Substitutions in an antibody Fv designed against DNA polymerase III subunit psi

The target is bacterial DNA polymerase III subunit psi, with the sequence: MNKYLHAMGIELWRSRQDSPSQVPFMLLVPDADERVLQHPLVLKVLALLGLEAGQCSVGNRPVAGQEVIWNMFPEPVEGAWLHSSQPAQLMSGSEGKRALWQQIWHRLEAK

The starting antibody Fv, numbered sequentially along each chain, is: VH: QVQLVQSGAEVKKPGASVKVSCKASGYNITDHNINWMRQAPGQGLEWMGWINPSRGRATYADKFQGRVTFTLDTSISTAYMELSRLRSDDTAVYYCARLWTPDDENGDYWGQGTLVTVSS VL: DVVMTQSPLSLPVTLGQPASISCRSSQSVVNIFGINLLHWYLQKPGQSPQLLIYLGSNRFSGVPDRFSGSGSGTDFTLKISRVEAEDVGVYYCMQQLERPRTFGQGTKLEIK

Folding the sequences together gives this model.
Amino acid sequence: MNKYLHAMGIELWRSRQDSPSQVPFMLLVPDADERVLQHPLVLKVLALLGLEAGQCSVGNRPVAGQEVIWNMFPEPVEGAWLHSSQPAQLMSGSEGKRALWQQIWHRLEAK
Amino acid sequence: QVQLVQSGAEVKKPGASVKVSCKASGYNITDHNINWMRQAPGQGLEWMGWINPSRGRATYADKFQGRVTFTLDTSISTAYMELSRLRSDDTAVYYCARLWTPDDENGDYWGQGTLVTVSS
Amino acid sequence: DVVMTQSPLSLPVTLGQPASISCRSSQSVVNIFGINLLHWYLQKPGQSPQLLIYLGSNRFSGVPDRFSGSGSGTDFTLKISRVEAEDVGVYYCMQQLERPRTFGQGTKLEIK
């Protein structure tokens, strides 16, 4: 049973659960705080990538079957689309923002 | 060293088409977008669009949509701009350029320009 | 389209004196990251344009330090601390935020 069936508000019979609904994309965030998906900068970046917050999960380790689109750990993650610090740190200086913009440019306009 | 070399000047009549070439050397042409600009005599610069060579996908300024086509032949490292249904106000020097980008801050290279004159 | 307006359009300068060129955009050229997508070019007589300043204030490789750029948002300035003969030409600002990319009308710098 996937998340879309539950999102239709059909809580018909409880029964079975479980499975996990799984969205296709993931953000790797050190504290795994899902409130990152409410941050205005994060929402704007997702929109640039053609994504919505509802297509993404948040966690602190990669999950098989999900594509890591944004790694906010210091260590690199192979295959992640974007790599930066967390939004609070990004907003405090210019170098992190410029580095993130360069990656978005590369992904959308250069290659 | 990076170099963009354009084809020579052209004289055309209204209604014709022109195809300007831009041969890249000193780098792999598939690594960077090629932009096209023009400059009418005594006037400023006007951006026409670009081609993304890794995807073969062009983006055109609205003013030129439907009249201009950007193409690429990677086997000879050459980009092309073709402008159709020429008018006298298309008389300009046409430039190809690998413009500065955030992922290559040391690169900004322009061709020498190609004068296209449209007269009846 | 974002309109880029330069002032002055003609700038006669005595050798060794400073020069200042203004560029104003019809809307902000700052992206969502706070980065100014504004560049300055010089087109010397008979030549193709060459990049001088990128992202408002960064000198491009090989550009002398007498050139500096400043400003943010909609108002930008290019300064030459001491004009030399090789600085003659037409200066353009160009915005890279919106499509189409647009240039100012140009400022022709001449030695008087």
């Amino acid at each position: 049973m996937n998340k879309y069936l539950h999102a239709m508000g059909i809580e018909l019979w409880r029964s079975r659960q479980d499975s996990p609904s799984q969205v296709p994309f993931m953000l790797l965030v050190p504290d795994a705080d899902e409130r990152v998906l409410q941050h205005p900068l994060v929402l704007k970046v997702l929109a640039l990538l053609g994504l919505e917050a509802g297509q993404c999960s948040v966690g602190n380790r990669p999950v098989a079957g999900q594509e890591v689109i944004w790694n906010m750990f210091p260590e690199p993650v192979e295959g992640a689309w974007l790599h930066s610090s967390q939004p609070a740190q990004l907003m405090s200086g210019s170098e992190g923002k410029r580095a993130l913009w360069q990656q978005i440019w590369h992904r959308l306009e250069a290659k | 060293q990076v170099q963009l070399v354009q084809s020579g000047a052209e004289v055309k009549k209204p209604g014709a088409s022109v195809k300007v070439s831009c041969k890249a050397s000193g780098y792999n042409i598939t690594d960077h977008n090629i932009n096209w600009m023009r400059q009418a005599p005594g006037q400023g610069l006007e951006w026409m669009g670009w081609i993304n060579p890794s995807r073969g996908r062009a983006t055109y300024a609205d003013k030129f949509q439907g009249r201009v086509t950007f193409t690429l032949d990677t086997s000879i490292s050459t980009a092309y701009m073709e402008l159709s249904r020429l008018r006298s106000d298309d008389t300009a020097v046409y430039y190809c350029a690998r413009l500065w980008t955030p992922d290559d801050e040391n690169g900004d290279y322009w061709g020498q320009g190609t004068l296209v004159t449209v007269s009846s | 389209d974002v309109v880029m307006t330069q002032s002055p359009l003609s700038l006669p300068v005595t050798l060794g004196q400073p020069a200042s060129i203004s560029c104003r955009s019809s809307q902000s050229v700052v992206n969502i990251f706070g980065i100014n997508l504004l560049h300055w070019y010089l087109q010397k007589p008979g030549q193709s344009p060459q990049l001088l300043i990128y992202l408002g204030s960064n000198r491009f490789s090989g550009v002398p330090d007498r050139f500096s750029g400043s400003g943010s948002g909609t108002d930008f300035t290019l300064k030459i601390s001491r004009v030399e003969a090789e600085d003659v030409g037409v200066y353009y600002c160009m915005q890279q935020l919106e499509r189409p990319r647009t240039f100012g009308q140009g400022t022709k710098l001449e030695i008087k």

All structures and binding outcomes described here are computed predictions, not measurements.

The first variant carries light-chain L55F, replacing a CDR-L2 leucine that rests against target W101. Under this substitution, predicted affinity goes down, and the starting design remains the incumbent. The variant cannot be placed reliably on the target, so the cause is uncertain, but a rigid phenyl ring may fit poorly in the space that leucine occupies.

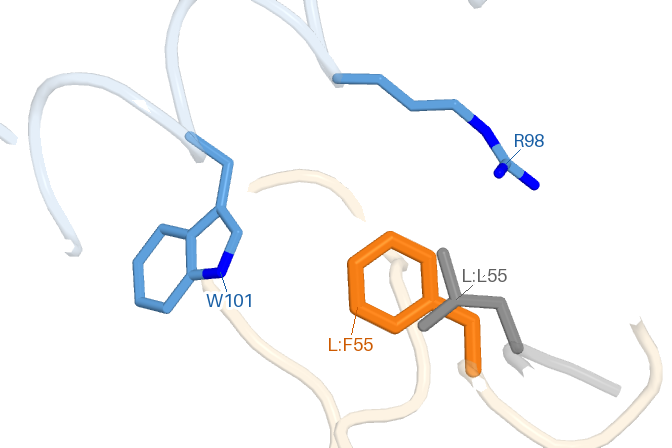
Light-chain L55F beside target R98 and W101, with the old side chain in gray, the new one in orange and target residues in blue. Dashes in these pictures mark polar contacts in a single prediction; the text counts only contacts that most of the models share.

Light-chain Y54K/L55D/R101K alters a framework tyrosine that grazes target R98, the same leucine, and a CDR-L3 arginine that forms a salt bridge with target E109. The combination severely compromises predicted affinity, and no dependable binding geometry emerges. Placing a carboxylate against the indole of target W101 is plausibly costly, although its effect cannot be separated from those of the lysines.

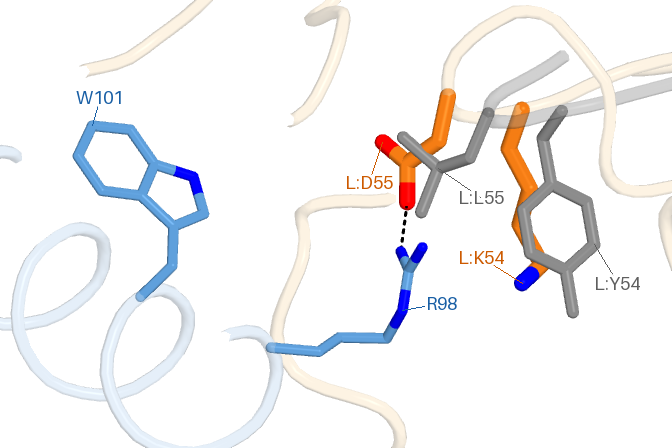
Light-chain L55D and Y54K with target R98 and W101.

Heavy-chain R55V removes a CDR-H2 arginine that only brushes target K111. Modelled binding is essentially unaffected, and the substitution is not carried forward. The valine makes no persistent contact with the target, which suggests that this peripheral position contributes little in the starting design.

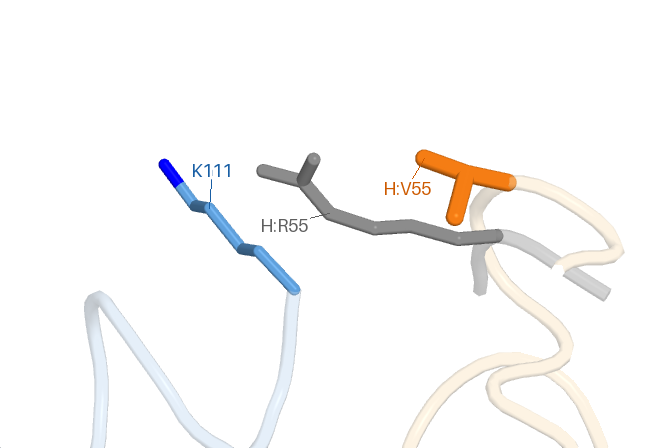
Heavy-chain R55V with target K111.

Light-chain F33Y/L55K/N58I changes the CDR-L1 phenylalanine lodged among target L41, V45, K97, L100, W101 and I104, along with the leucine on target W101 and an asparagine at the edge of target R98. Compared with the incumbent, the variant is predicted to lose much of its affinity. Its placement is unresolved, but a hydroxyl in a largely nonpolar pocket and a charge in place of leucine could each carry a desolvation cost.

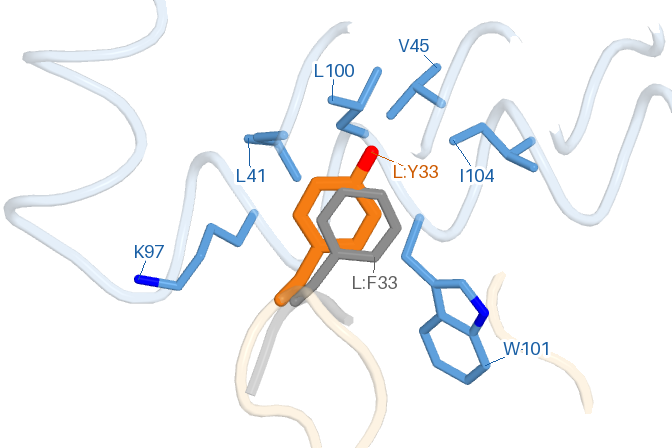
Light-chain F33Y, superimposed on the incumbent's pose, among target L41, V45, K97, L100, W101 and I104.

Heavy-chain S54W/D103I is paired with light-chain Q96Y. The serine lies lightly against target A110 and K111, the CDR-H3 aspartate hydrogen-bonds to target H106, and the glutamine just reaches target W105. In the presence of these substitutions, predicted binding appears diminished. No trustworthy complex is available to explain why. Isoleucine cannot supply the aspartate's hydrogen bond, but either bulky aromatic could also be responsible.

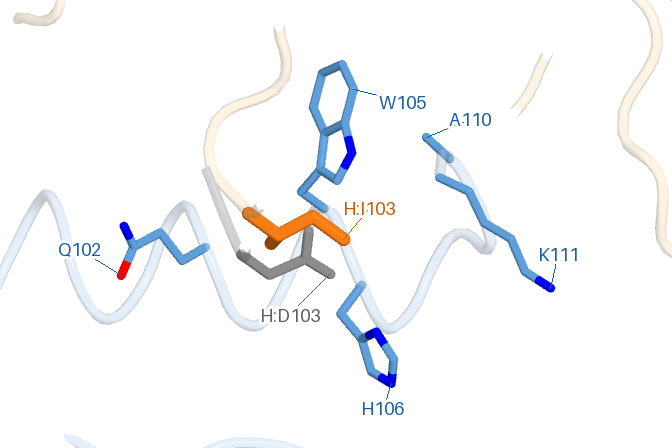
Heavy-chain D103I with target Q102, W105, H106, A110 and K111.

Heavy-chain D103Y changes only the aspartate bonded to target H106. Under this substitution, computed affinity holds steady, and the incumbent is retained. The tyrosine lies against target Q102, W105 and H106 and hydrogen-bonds to E109, while light-chain L37 and Q96 gain contact with target W105. In exchange, heavy-chain T101 loses target W105, light-chain F33 loses target V45, and light-chain I35 loses target R98. The gains and losses may roughly cancel.

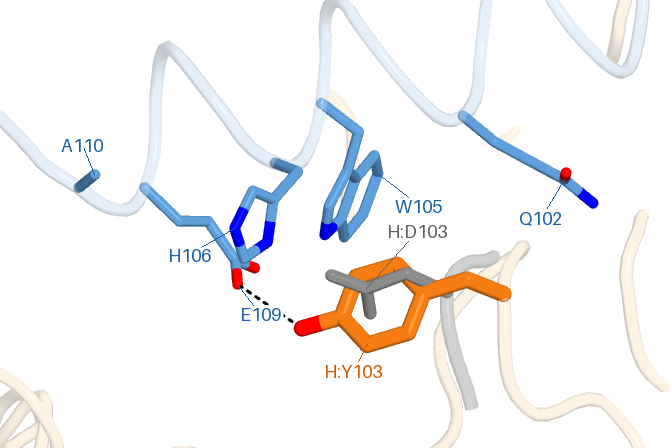
Heavy-chain D103Y with target Q102, W105, H106, E109 and A110.

Light-chain F33W enlarges the ring enclosed by target L41, V45, K97, L100, W101 and I104. This substitution sharply compromises predicted affinity and leaves the complex poorly defined. Aromatic character alone is apparently insufficient: the pocket between these helices probably accommodates a phenyl ring but not the larger indole.

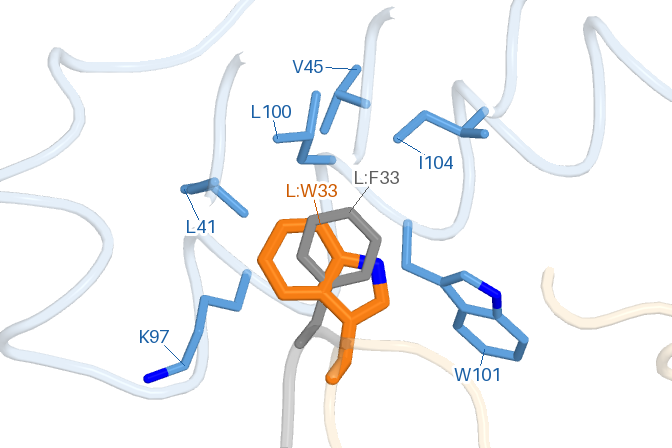
Light-chain F33W among target L41, V45, K97, L100, W101 and I104.

Heavy-chain R55D is next examined with light-chain F33W/Y54W, changing the pocket phenylalanine together with the arginine and tyrosine that skim target K111 and R98, respectively. Modelled binding is greatly diminished, again without a reliable geometry. Because light-chain F33W is so damaging alone, it could account for the result, and little can be inferred about its companions.

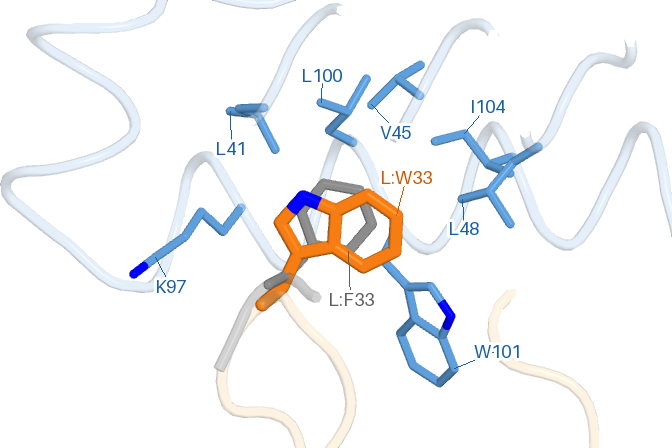
Light-chain F33W with target L41, V45, L48, K97, L100, W101 and I104.

Heavy-chain D103E is combined with light-chain I35F/R99K. The aspartate bonds to target H106, the CDR-L1 isoleucine sits against target R98 and W101, and the CDR-L3 arginine has no consistent partner. Compared with the incumbent, this variant is predicted to enhance affinity, and all three substitutions are carried forward. The glutamate keeps the hydrogen bond while also lying against target W105 and H106, presumably helped by its extra methylene. The phenylalanine meets the same residues as the isoleucine but offers them a broader, flatter surface. The lysine makes no stable contact, and light-chain Q96 now settles against target W105. Improved packing is a likely explanation, though no single substitution can be credited.

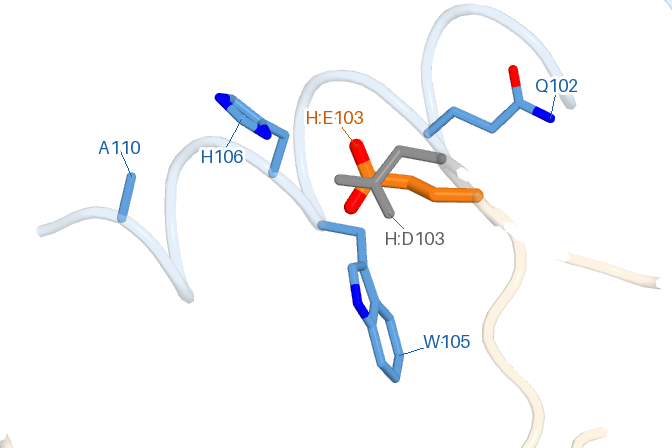
Heavy-chain D103E with target Q102, W105, H106 and A110.

On this new incumbent, heavy-chain W50K and light-chain F33S/F35Y replace a CDR-H2 tryptophan against target E109, the pocket phenylalanine, and the phenylalanine on target R98 and W101. In their presence, predicted binding appears greatly diminished, and the Fv has no well-supported placement. Serine would leave the hydrophobic pocket mostly empty, a plausible cause to which the other changes may add.

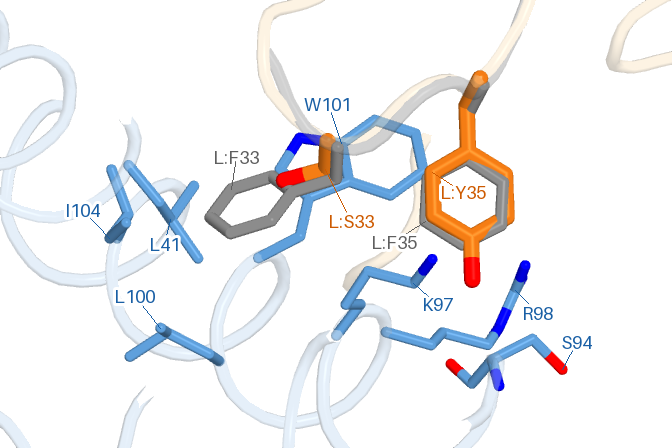
Light-chain F33S and F35Y, superimposed on the incumbent's pose, with target L41, S94, K97, R98, L100, W101 and I104.

Heavy-chain E105Q neutralizes a CDR-H3 glutamate that lies along target R98 and forms a salt bridge with it. Under this substitution, predicted affinity stays about level, and the incumbent keeps its glutamate. The glutamine makes only glancing contact with target R98 and Q102. The salt bridge therefore seems dispensable, as is common where water competes for the charged groups.

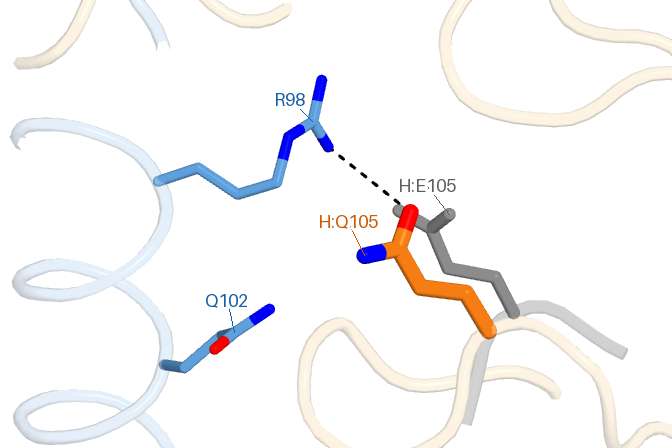
Heavy-chain E105Q with target R98 and Q102.

Light-chain F35D exchanges the ring on target R98 and W101 for a short acidic side chain. The substitution heavily compromises expected affinity, and no credible bound arrangement is found. Although aspartate could in principle pair with the arginine, the position accepts isoleucine and phenylalanine, suggesting that nonpolar coverage matters more here than complementary charge.

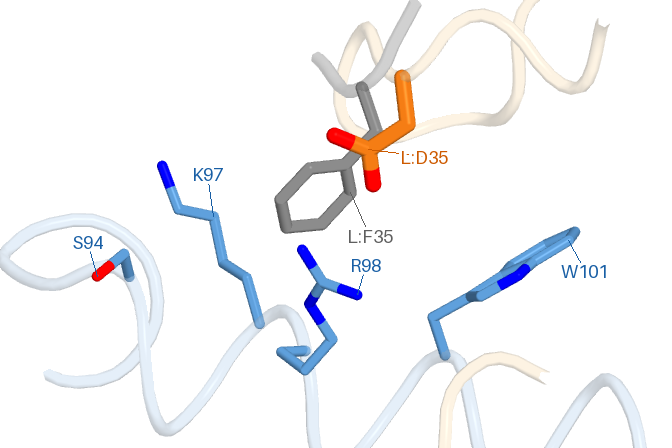
Light-chain F35D with target S94, K97, R98 and W101.

Heavy-chain P102M replaces the CDR-H3 proline that nestles against target W101 and W105 and makes a backbone hydrogen bond to target Q102. Computed binding is diminished by it. The methionine contacts target R98 and W101, giving up W105 and the hydrogen bond. Heavy-chain T101 and E103 also lose target W105, and light-chain F35 loses target W101. New contacts, from heavy-chain W50 to target W105 and from light-chain N31 and I32 to target W101, apparently do not compensate. Proline's constrained backbone may hold the loop in a shape that positions its neighbors.

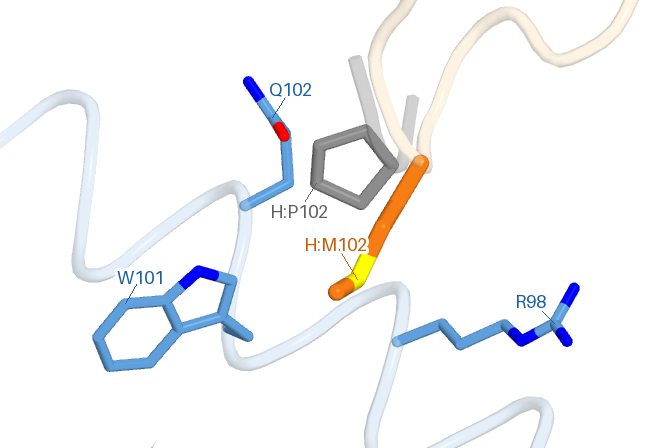
Heavy-chain P102M, with the incumbent superimposed on the variant's pose, beside target R98, W101 and Q102.

Light-chain R101W replaces an arginine that paired with target E109 in the starting design but, in the incumbent, merely grazes target W105. The substitution is predicted to enhance affinity, and the variant becomes the incumbent. The new tryptophan packs against target W105, as heavy-chain W50 now does, while light-chain Q96 loses that contact. Heavy-chain N52 gains a hydrogen bond to the backbone of target A110, and light-chain F35 reaches target S94. The gain belongs to this one substitution, probably because a broad indole covers the target tryptophan better than a flexible, charged side chain does.

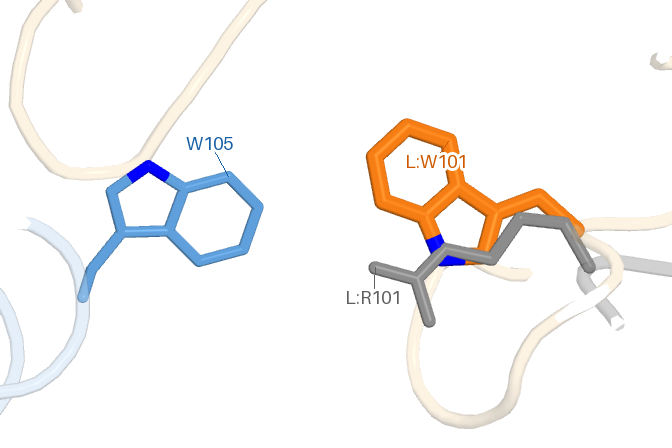
Light-chain R101W with target W105.

Heavy-chain P102M is then joined by light-chain I32P/W101F. These alter the proline on target W101 and W105, a CDR-L1 isoleucine against target K44, V45 and L48, and the newly introduced tryptophan on target W105. In their presence, modelled binding appears much weaker. The methionine again trades target W105 for R98, though the backbone bond to Q102 survives. The new proline keeps target K44 and L48 but exchanges V45 for W101, which light-chain N31 also reaches, and the phenylalanine still meets target W105. Heavy-chain N52, R55 and W100 lose their contacts with target A110, K111 and W101, respectively. Heavy-chain P102M was less harmful alone on the previous incumbent, so the light-chain changes probably add to the loss.

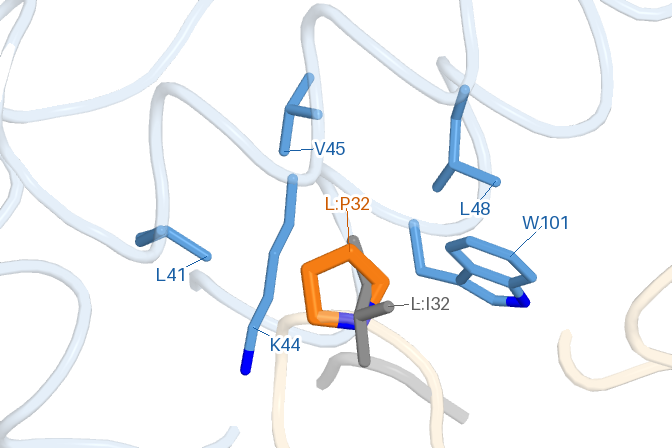
Light-chain I32P with target L41, K44, V45, L48 and W101.

The best design overall carries heavy-chain D103E and light-chain I35F/R99K/R101W. It is predicted to bind far better than the starting design, and its interface is modelled with confidence. Its sequence is: VH: QVQLVQSGAEVKKPGASVKVSCKASGYNITDHNINWMRQAPGQGLEWMGWINPSRGRATYADKFQGRVTFTLDTSISTAYMELSRLRSDDTAVYYCARLWTPEDENGDYWGQGTLVTVSS VL: DVVMTQSPLSLPVTLGQPASISCRSSQSVVNIFGFNLLHWYLQKPGQSPQLLIYLGSNRFSGVPDRFSGSGSGTDFTLKISRVEAEDVGVYYCMQQLEKPWTFGQGTKLEIK

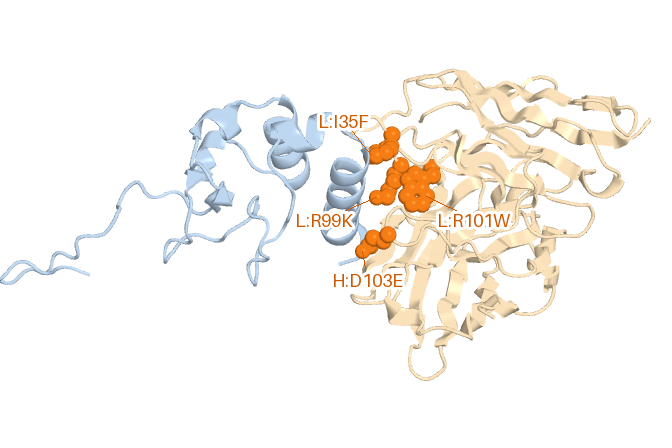
The final complex, with the target in pale blue, the binder in pale orange and the side chains that differ from the start as orange spheres.

The predictions favor a binder that fills the target's nonpolar pocket and covers its helical tryptophans, W101 and W105. The pocket is best served by phenylalanine at light-chain 33, with light-chain I32 alongside. Target W101 favors nonpolar neighbors: leucine at light-chain 55 and phenylalanine or isoleucine at light-chain 35, accompanied by the untested light-chain L37 and heavy-chain W100. Target W105 favors tryptophan at light-chain 101, and proline at heavy-chain 102 spans both target rings.

Polar contacts around this core appear more negotiable. Heavy-chain 103 accepts aspartate, glutamate or tyrosine, all capable of hydrogen bonding, and heavy-chain 55 and 105 can each lose their charge at little predicted cost. In the final model, light-chain K99 forms a salt bridge with target E109, and heavy-chain N33, N52 and R55 bond to the target's C-terminal backbone, although the value of these contacts is not isolated. The predictions argue against enlarging light-chain F33 or L55, replacing heavy-chain P102 with a flexible residue, and putting charge in place of the nonpolar side chains that cover target W101.